Nanobody variants against a Saccharibacteria methyltransferase domain protein

The starting design is a 125-residue nanobody (VHH) modelled on a helix and neighbouring loops of its target, the methylated-DNA-[protein]-cysteine S-methyltransferase DNA binding domain-containing protein from Candidatus Saccharibacteria. All structures and outcomes come from comparing computed predictions, not from measurement.

Target: MSPKASFRQRIEELMAQVPAGEVATYGDLAGLAGQANASRIVGGIAHFGDPDLPWHRLVNRFGGLASGFHGGREAQAQLLEAEGVHCTNHIVDNFEALRWRPGQLSDQERAR

Starting design: QVQLQESGGGLVQAGGSLRLSCTTSGFPFPLLGSSWFRQAPGEEREFVGAISVSGRTTDYADSVKGRFTISRDNAKNTFYLQMNSLKTEDTAVYYCAATPPGYRRLDEESPWRYWGQGTQVTVSS

In silico complex, binder last:
């Protein structure tokens, strides 16, 4: 991530990295982008952001889906279901197990 | 619940044109990336082209570049494949497919969650 990148640019770069089958919270992205208190701003970035990014993988701190998602929580749930992420009452099932953990875990150690 | 249906297939002479349509239903807005694949008898299914949710990014197999164009009309929940300068080797069953945003390797089958039933395109010499 470039030291000159704006907060918005850093958030979009992070959103692009969340793989199918995983989810991240607004706070997760805010913290990784260097402004841990800025999760509400992340919500605004998601709402007006690049539609080709996987914003459907962004959930609240309880794993809850966004009422402001285009098409509503039901559309967000359908996109997640297509990736094998199941939701009950618009909350991601098994949320903590599916929470994206970027960086140097077993993927980097094994994928080479 | 999400359903994809192809239309517009048929018999055409080499050098001719066809336009395939893929209509989506069971989803309130087409938030999906869209693609076309094809399968000739005895062959593996092969990628033809894809278009992103925004429409800003397109990709095509080398065998169809310059002859085929993929497009989308989100107001109609419909994606298109315009096929020009058709050749006998374009004869195949054509499938439309859709997937959520954020996939990187769209020329492979594994990202594509939703598939149509296929429409036959036959190009006679």
């Amino acid at each position: 991530m470039s030291p000159k990148a704006s907060f918005r640019q850093r958030i979009e770069e992070l959103m692009a990295q969340v793989p199918a089958g995983e989810v991240a919270t607004y706070g997760d992205l805010a913290g990784l982008a260097g402004q841990a208190n800025a999760s509400r701003i992340v919500g605004g970035i998601a709402h007006f952001g690049d539609p080709d990014l996987p914003w459907h993988r962004l959930v609240n701190r309880f794993g809850g889906l966004a009422s402001g998602f285009h098409g509503g929580r039901e559309a967000q749930a359908q996109l997640l279901e297509a990736e094998g992420v199941h939701c009950t009452n618009h909350i991601v099932d098994n949320f903590e197990a599916l929470r994206w953990r970027p960086g140097q875990l077993s993927d980097q150690e094994r994928a080479r | 619940q999400v359903q994809l249906q192809e239309s517009g297939g048929g018999l055409v002479q080499a050098g001719g044109s066809l336009r395939l349509s893929c209509t989506t239903s069971g989803f309130p807005f087409p938030l999906l990336g869209s693609s076309w694949f094809r399968q000739a008898p005895g062959e593996e299914r092969e990628f033809v082209g894809a278009i992103s949710v925004s429409g800003r990014t397109t990709d095509y197999a080398d065998s169809v570049k310059g002859r085929f164009t993929i497009s989308r009309d989100n107001a109609k929940n419909t994606f298109y494949l315009q096929m020009n300068s058709l050749k006998t080797e374009d004869t195949a069953v054509y499938y439309c497919a859709a997937t959520p945003p954020g996939y990187r390797r769209l020329d492979e089958e594994s990202p594509w969650r939703y598939w149509g039933q296929g429409t036959q395109v036959t190009v006679s010499s």

Numbering is sequential along each chain, not by an antibody scheme. In CDR1, F27 and L31 cover target H70, A75, Q78 and L79. In CDR2, S52, V53 and S54 hydrogen-bond to target D52, while R56 pairs with target D50. CDR3 lies across target A20, D52, H56, R57, L79, A82 and E83. Each trial modifies the baseline, the best design so far.

Trial 1. The changes are R56Y and G102D. Binder R56 forms a salt bridge with target D50, and G102 grazes target D52, P54 and R57. Predicted binding is greatly weakened relative to the baseline, which stays. The variant has no reliable placement. Losing the salt bridge and adding an acid near target D52 could each be responsible.

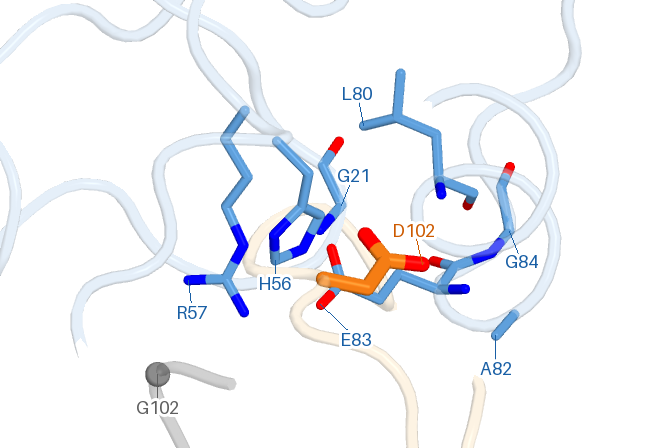
G102D laid onto the earlier pose near target H56, R57 and E83, with the old side chain gray, the new one orange and target residues blue. Dashes in these pictures mark polar contacts in a single prediction; the discussion ignores those that don't recur across predictions.

Trial 2. P100F and G102L alter CDR3, where P100 rests on target L79, A82 and E83 and G102 skims the target's D52 loop. After these changes, the binder likely binds far more loosely, and neither is kept. The pose shifts: F100 meets target Q78, L79 and A82, L102 finds no lasting partner, and binder S52 and P101 lose target D52. The added bulk may push the loops out of position.

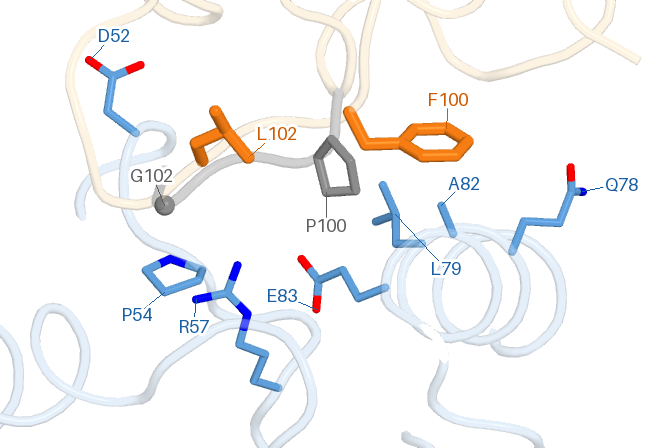
P100F and G102L with target D52, R57, L79 and A82.

Trial 3. G33T replaces a CDR1 glycine that has no stable target contact. Predicted affinity goes up, and G33T joins the baseline. T33 makes no stable contact either, so contacts do not explain the gain. A β-branched residue might restrict the loop to a useful shape.

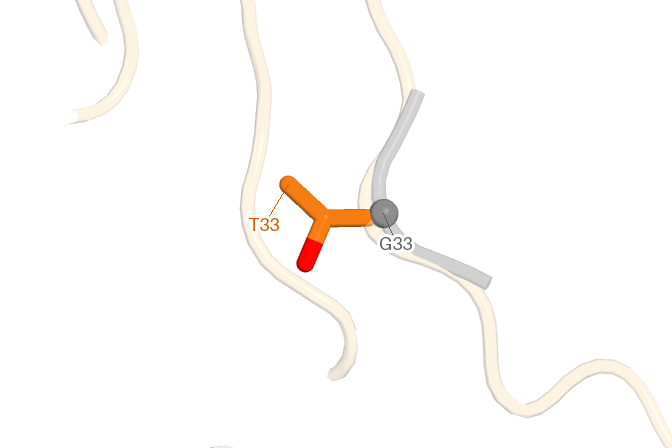
G33T, with no target residue close enough to draw.

Trial 4. P28L comes with P101H. Binder P28 touches target G71, while P101 sits against target D52 and H56 and hydrogen-bonds through its backbone to target R57. Under these changes, modelled binding is much worse, and both are dropped. In a shifted pose, L28 reaches target A75, Q78 and L79, but H101 only brushes the target and G102 loses a backbone bond to target D52. Histidine may fit poorly in proline's compact site, though neither change is isolated.

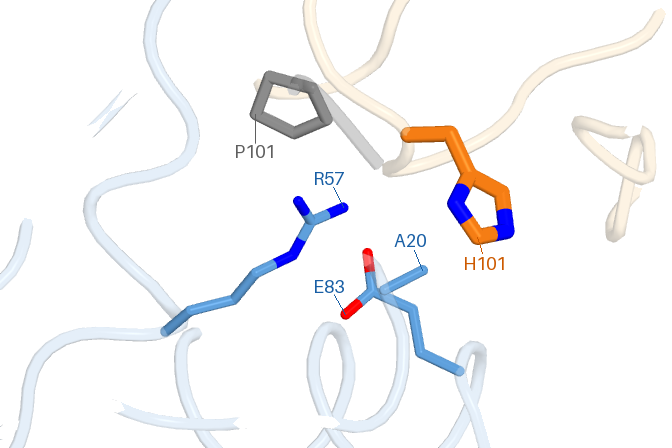
P101H near target A20, R57 and E83, with the old binder laid onto the new pose.

Trial 5. S54G replaces a CDR2 serine that bonds to target D52 through both backbone and side chain. The variant is predicted to bind far less strongly than the baseline and is set aside. No dependable pose emerges. Glycine lacks the hydroxyl and adds flexibility, probably loosening the hydrogen bonds around the carboxylate.

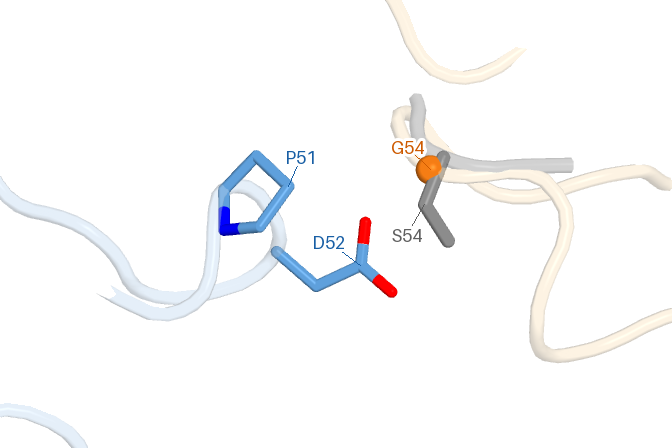
S54G beside target P51 and D52.

Trial 6. P28L and L31F alter CDR1, where P28 touches target G71 and L31 touches target F69, H70 and L79. Carrying both, the nanobody is expected to bind about like the baseline, which stays. L28 lies on target A75, Q78 and L79, and F31 on target H70, G71, A75 and L79. The extra hydrophobic coverage brings no evident net benefit.

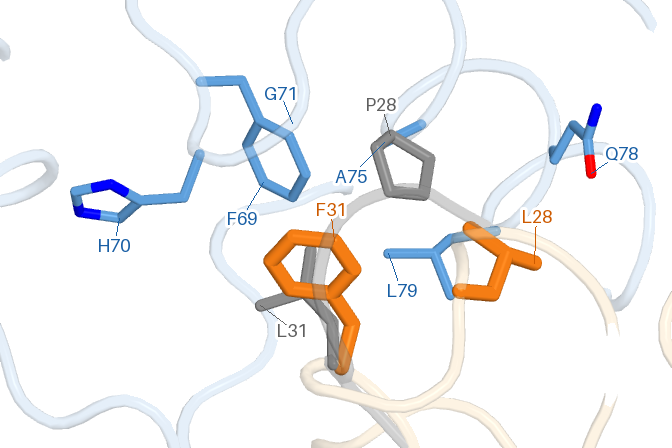
P28L and L31F with target H70, G71, A75, Q78 and L79.

Trial 7. S52N replaces another CDR2 serine hydrogen-bonded to target D52. Computed binding is sharply weakened, so serine stays. The variant cannot be placed with confidence. Asparagine can also donate hydrogen bonds, which suggests that serine's short reach matters as well as its polarity.

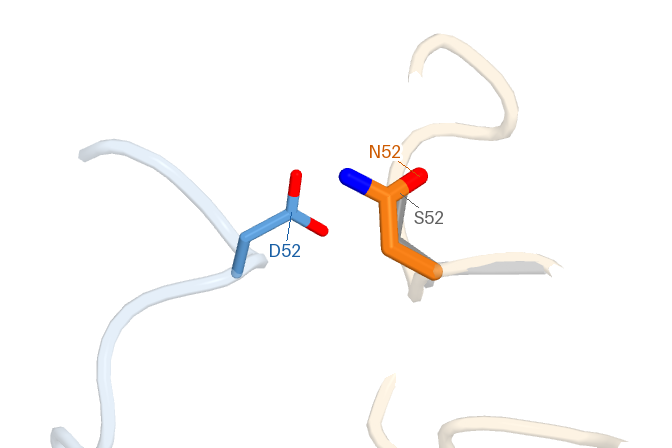
S52N laid onto the earlier pose beside target D52.

Trial 8. The changes are V53E and P100H. Binder V53 leans on target P51 and bonds through its backbone to target D52, while P100 contacts target L79, A82 and E83. After this pair, predicted binding is far looser, and neither is kept. The pose is uncertain. Glutamate may be repelled by target D50 and D52, or histidine may crowd the helix.

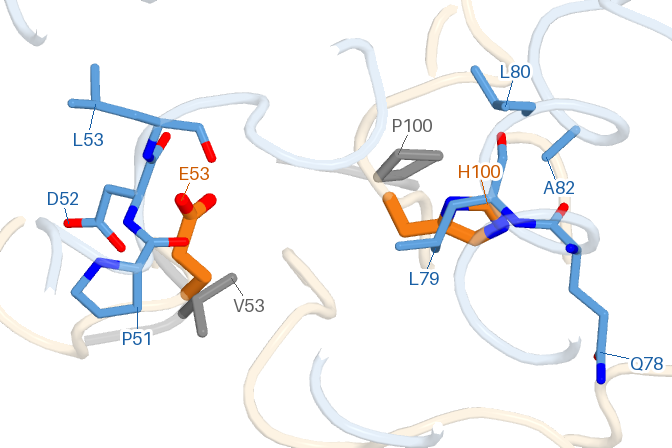
V53E and P100H laid onto the earlier pose near target P51, D52, L79 and A82.

Trial 9. S54Y puts an aromatic ring in place of a serine bonded to target D52. Predicted affinity goes steeply down, and the baseline stays. There is no trustworthy pose. Together with S54G, this suggests that the site needs a hydroxyl close to the backbone.

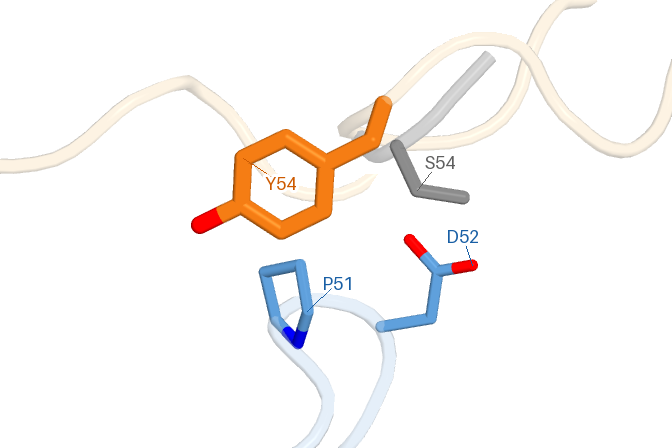
S54Y laid onto the earlier pose beside target P51 and D52.

Trial 10. P28L is paired with W112Y. Binder P28 touches target G71, and W112 in CDR3 has no persistent target contact. Under these changes, modelled binding is better, and both join the baseline. L28 covers target A75, Q78 and L79, while Y112 has no regular partner. Binder P101 gains target L53, and G102 loses its backbone bond to target D52. Leucine plausibly suits this largely nonpolar helix face, but Y112 could act indirectly through CDR3.

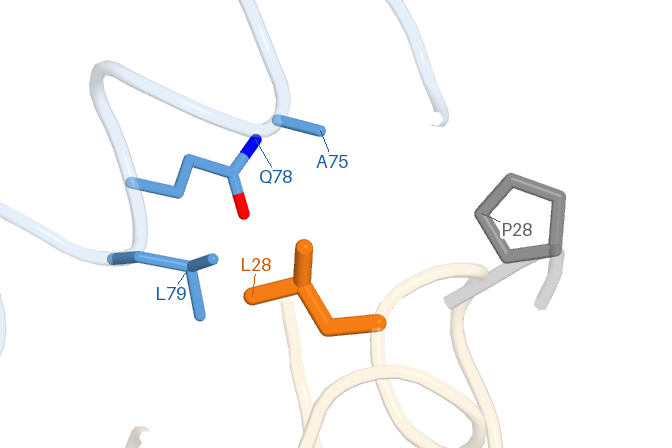
P28L with target A75, Q78 and L79, the old binder laid onto the new pose.

Trial 11. P100W and P101E replace adjacent CDR3 prolines. P100 contacts target H56, L79, A82 and E83, and P101 contacts target D52, L53, H56 and R57. The variant is predicted to bind much less strongly than the baseline and is dropped. It has no settled placement. The prolines probably supply a rigid, compact shape that these replacements cannot reproduce together.

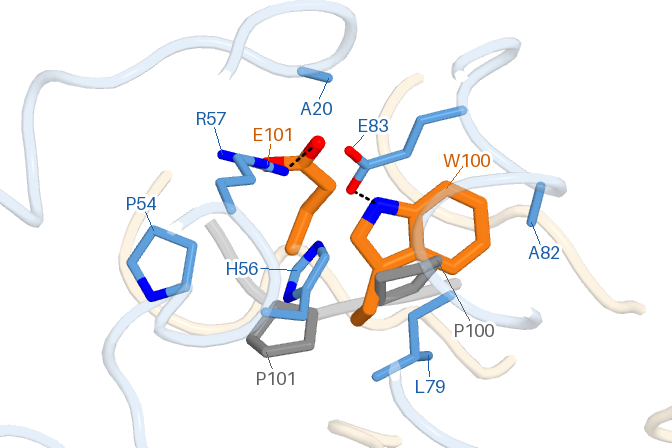
P100W and P101E with target H56, R57, L79 and E83.

Trial 12. L28M accompanies P100R. Binder L28 lies on target A75, Q78 and L79, and P100 on target H56, L79, A82 and E83. Carrying both, the nanobody is expected to be a far weaker binder, so the baseline stays. No reliable pose is available. A long cation near target R57 may be unfavorable, though methionine's share is unknown.

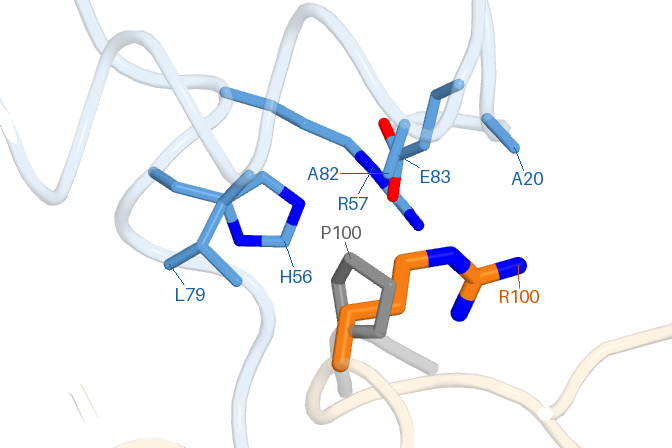
P100R among target H56, R57, L79, A82 and E83.

Trial 13. The changes are L28W and G102I. Binder L28 contacts target A75, Q78 and L79, and the G102 backbone now bonds to target R57. Predicted binding is greatly weakened, and neither change is kept. W28 meets target G71 and A75, I102 only grazes target D52, and neighbouring contacts rearrange, with binder P101 losing target D52. Either larger side chain could disturb the fit.

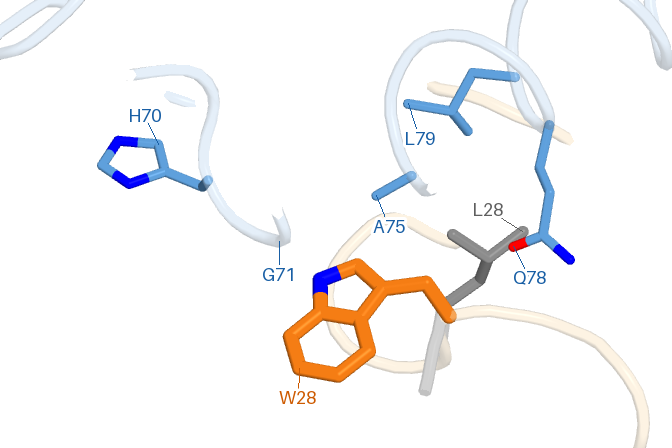
L28W with target G71, A75, Q78 and L79.

Trial 14. G102Y alone replaces the glycine whose backbone bonds to target R57. After this change, modelled binding is far looser, and glycine stays. Y102 merely brushes target R57. Binder P101 loses target D52 and L53, and Y103 trades target A20 for A16. The turn seems to need glycine's small size or backbone freedom, consistent with the aspartate, leucine and isoleucine variants.

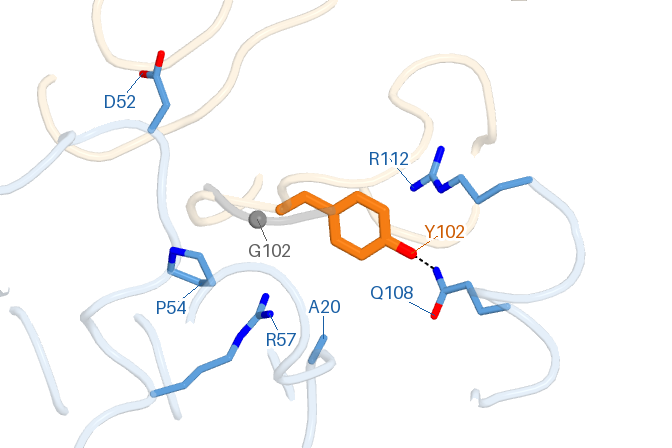
G102Y with target A20, D52, P54 and R57.

Trial 15. L31I comes with R113L. Binder L31 touches target H70 and L79, while R113 in CDR3 rests on target A82 and bonds to its backbone. Predicted affinity falls sharply, and both are dropped. I31 keeps its partners and adds target F69, whereas L113 touches target A82 without the hydrogen bond. Binder Y103 gains a bond to target E83, but P100 loses target A82 and E83, and F27 loses target Q78. Either change may loosen the seating along the helix.

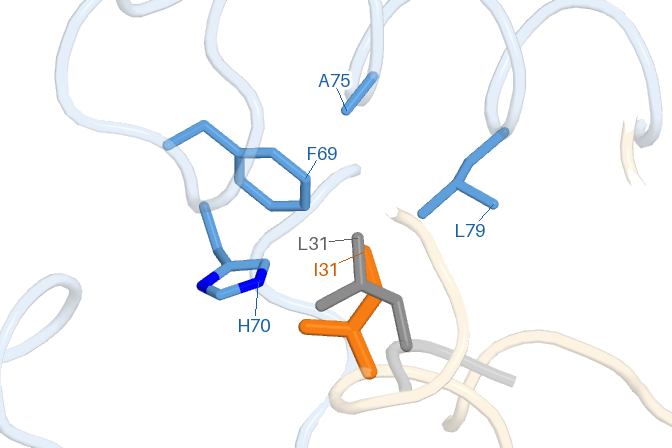
L31I with target F69, H70, A75 and L79.

Trial 16. L31F alone replaces the leucine against target H70 and L79. Under this change, computed binding is essentially unaffected, and leucine stays. F31 adds target G71 and A75, so the site appears to tolerate a ring without rewarding it. This variant differs from that of trial 6 only by W112Y yet matches a better baseline, hinting that Y112 contributes.

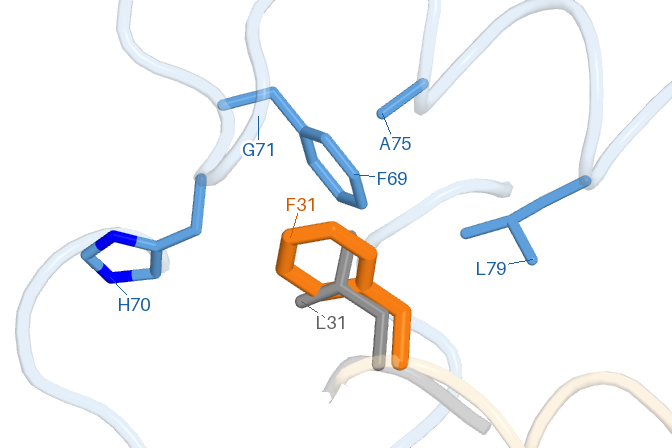
L31F with target H70, G71, A75 and L79.

Trial 17. S34K in CDR1 and E108L in CDR3 replace residues with no sustained target contact. The variant is predicted to bind more strongly than the baseline, and both changes are kept. Neither new residue contacts the target consistently, but binder G102 regains its backbone bond with target D52, and Y103 bonds to target E83. An indirect adjustment of CDR3 is plausible, and the credit cannot be divided.

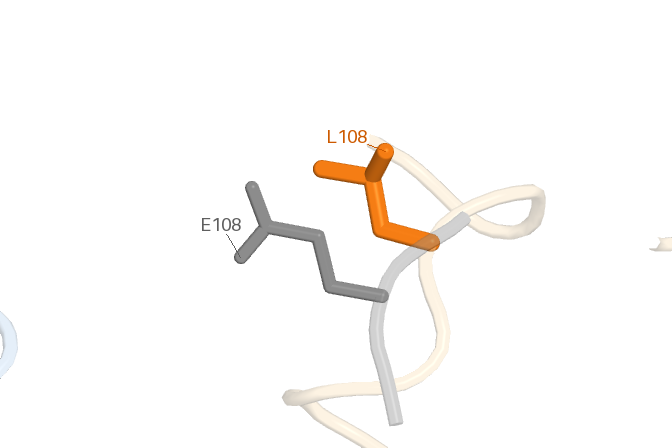
E108L, with no target residue near enough to draw.

The trial 17 variant ranks highest. It carries P28L, G33T, S34K, E108L and W112Y, has a confidently modelled interface, and is predicted to bind far better than the start.

Final design: QVQLQESGGGLVQAGGSLRLSCTTSGFLFPLLTKSWFRQAPGEEREFVGAISVSGRTTDYADSVKGRFTISRDNAKNTFYLQMNSLKTEDTAVYYCAATPPGYRRLDLESPYRYWGQGTQVTVSS

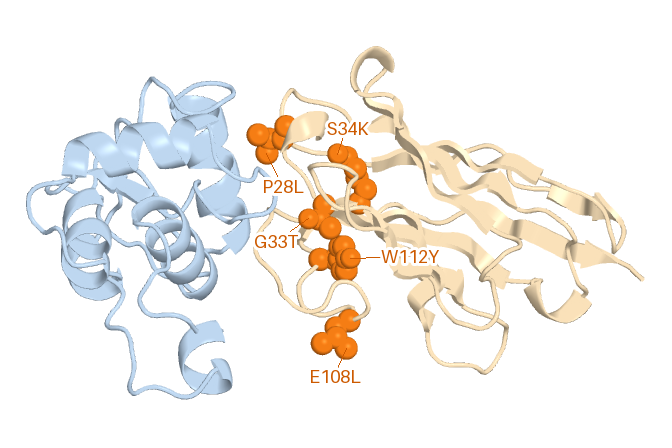
The whole final complex, with the target pale blue, the binder pale orange and side chains that differ from the start as orange spheres.

The predictions favor a binder that surrounds target D52 with short hydrogen-bond donors, namely binder S52 and S54, supported by V53 against target P51 and R56 opposite target D50. In CDR3, they favor a compact P100–P101–G102 turn, with Y103 reaching target A20 and E83 and with R113 and Y114 on target A82. Single changes support the two serines and the glycine, while the evidence for the prolines, V53, R56 and R113 comes only from paired changes.

On the target's A75–L79 helix face, the predictions favor hydrophobic CDR1 residues: F27, leucine at 28, and leucine or phenylalanine at 31. Positions without direct contact also matter, as T33 shows. The changes to avoid are those that resize the CDR2 serines or add bulk or charge to the CDR3 turn.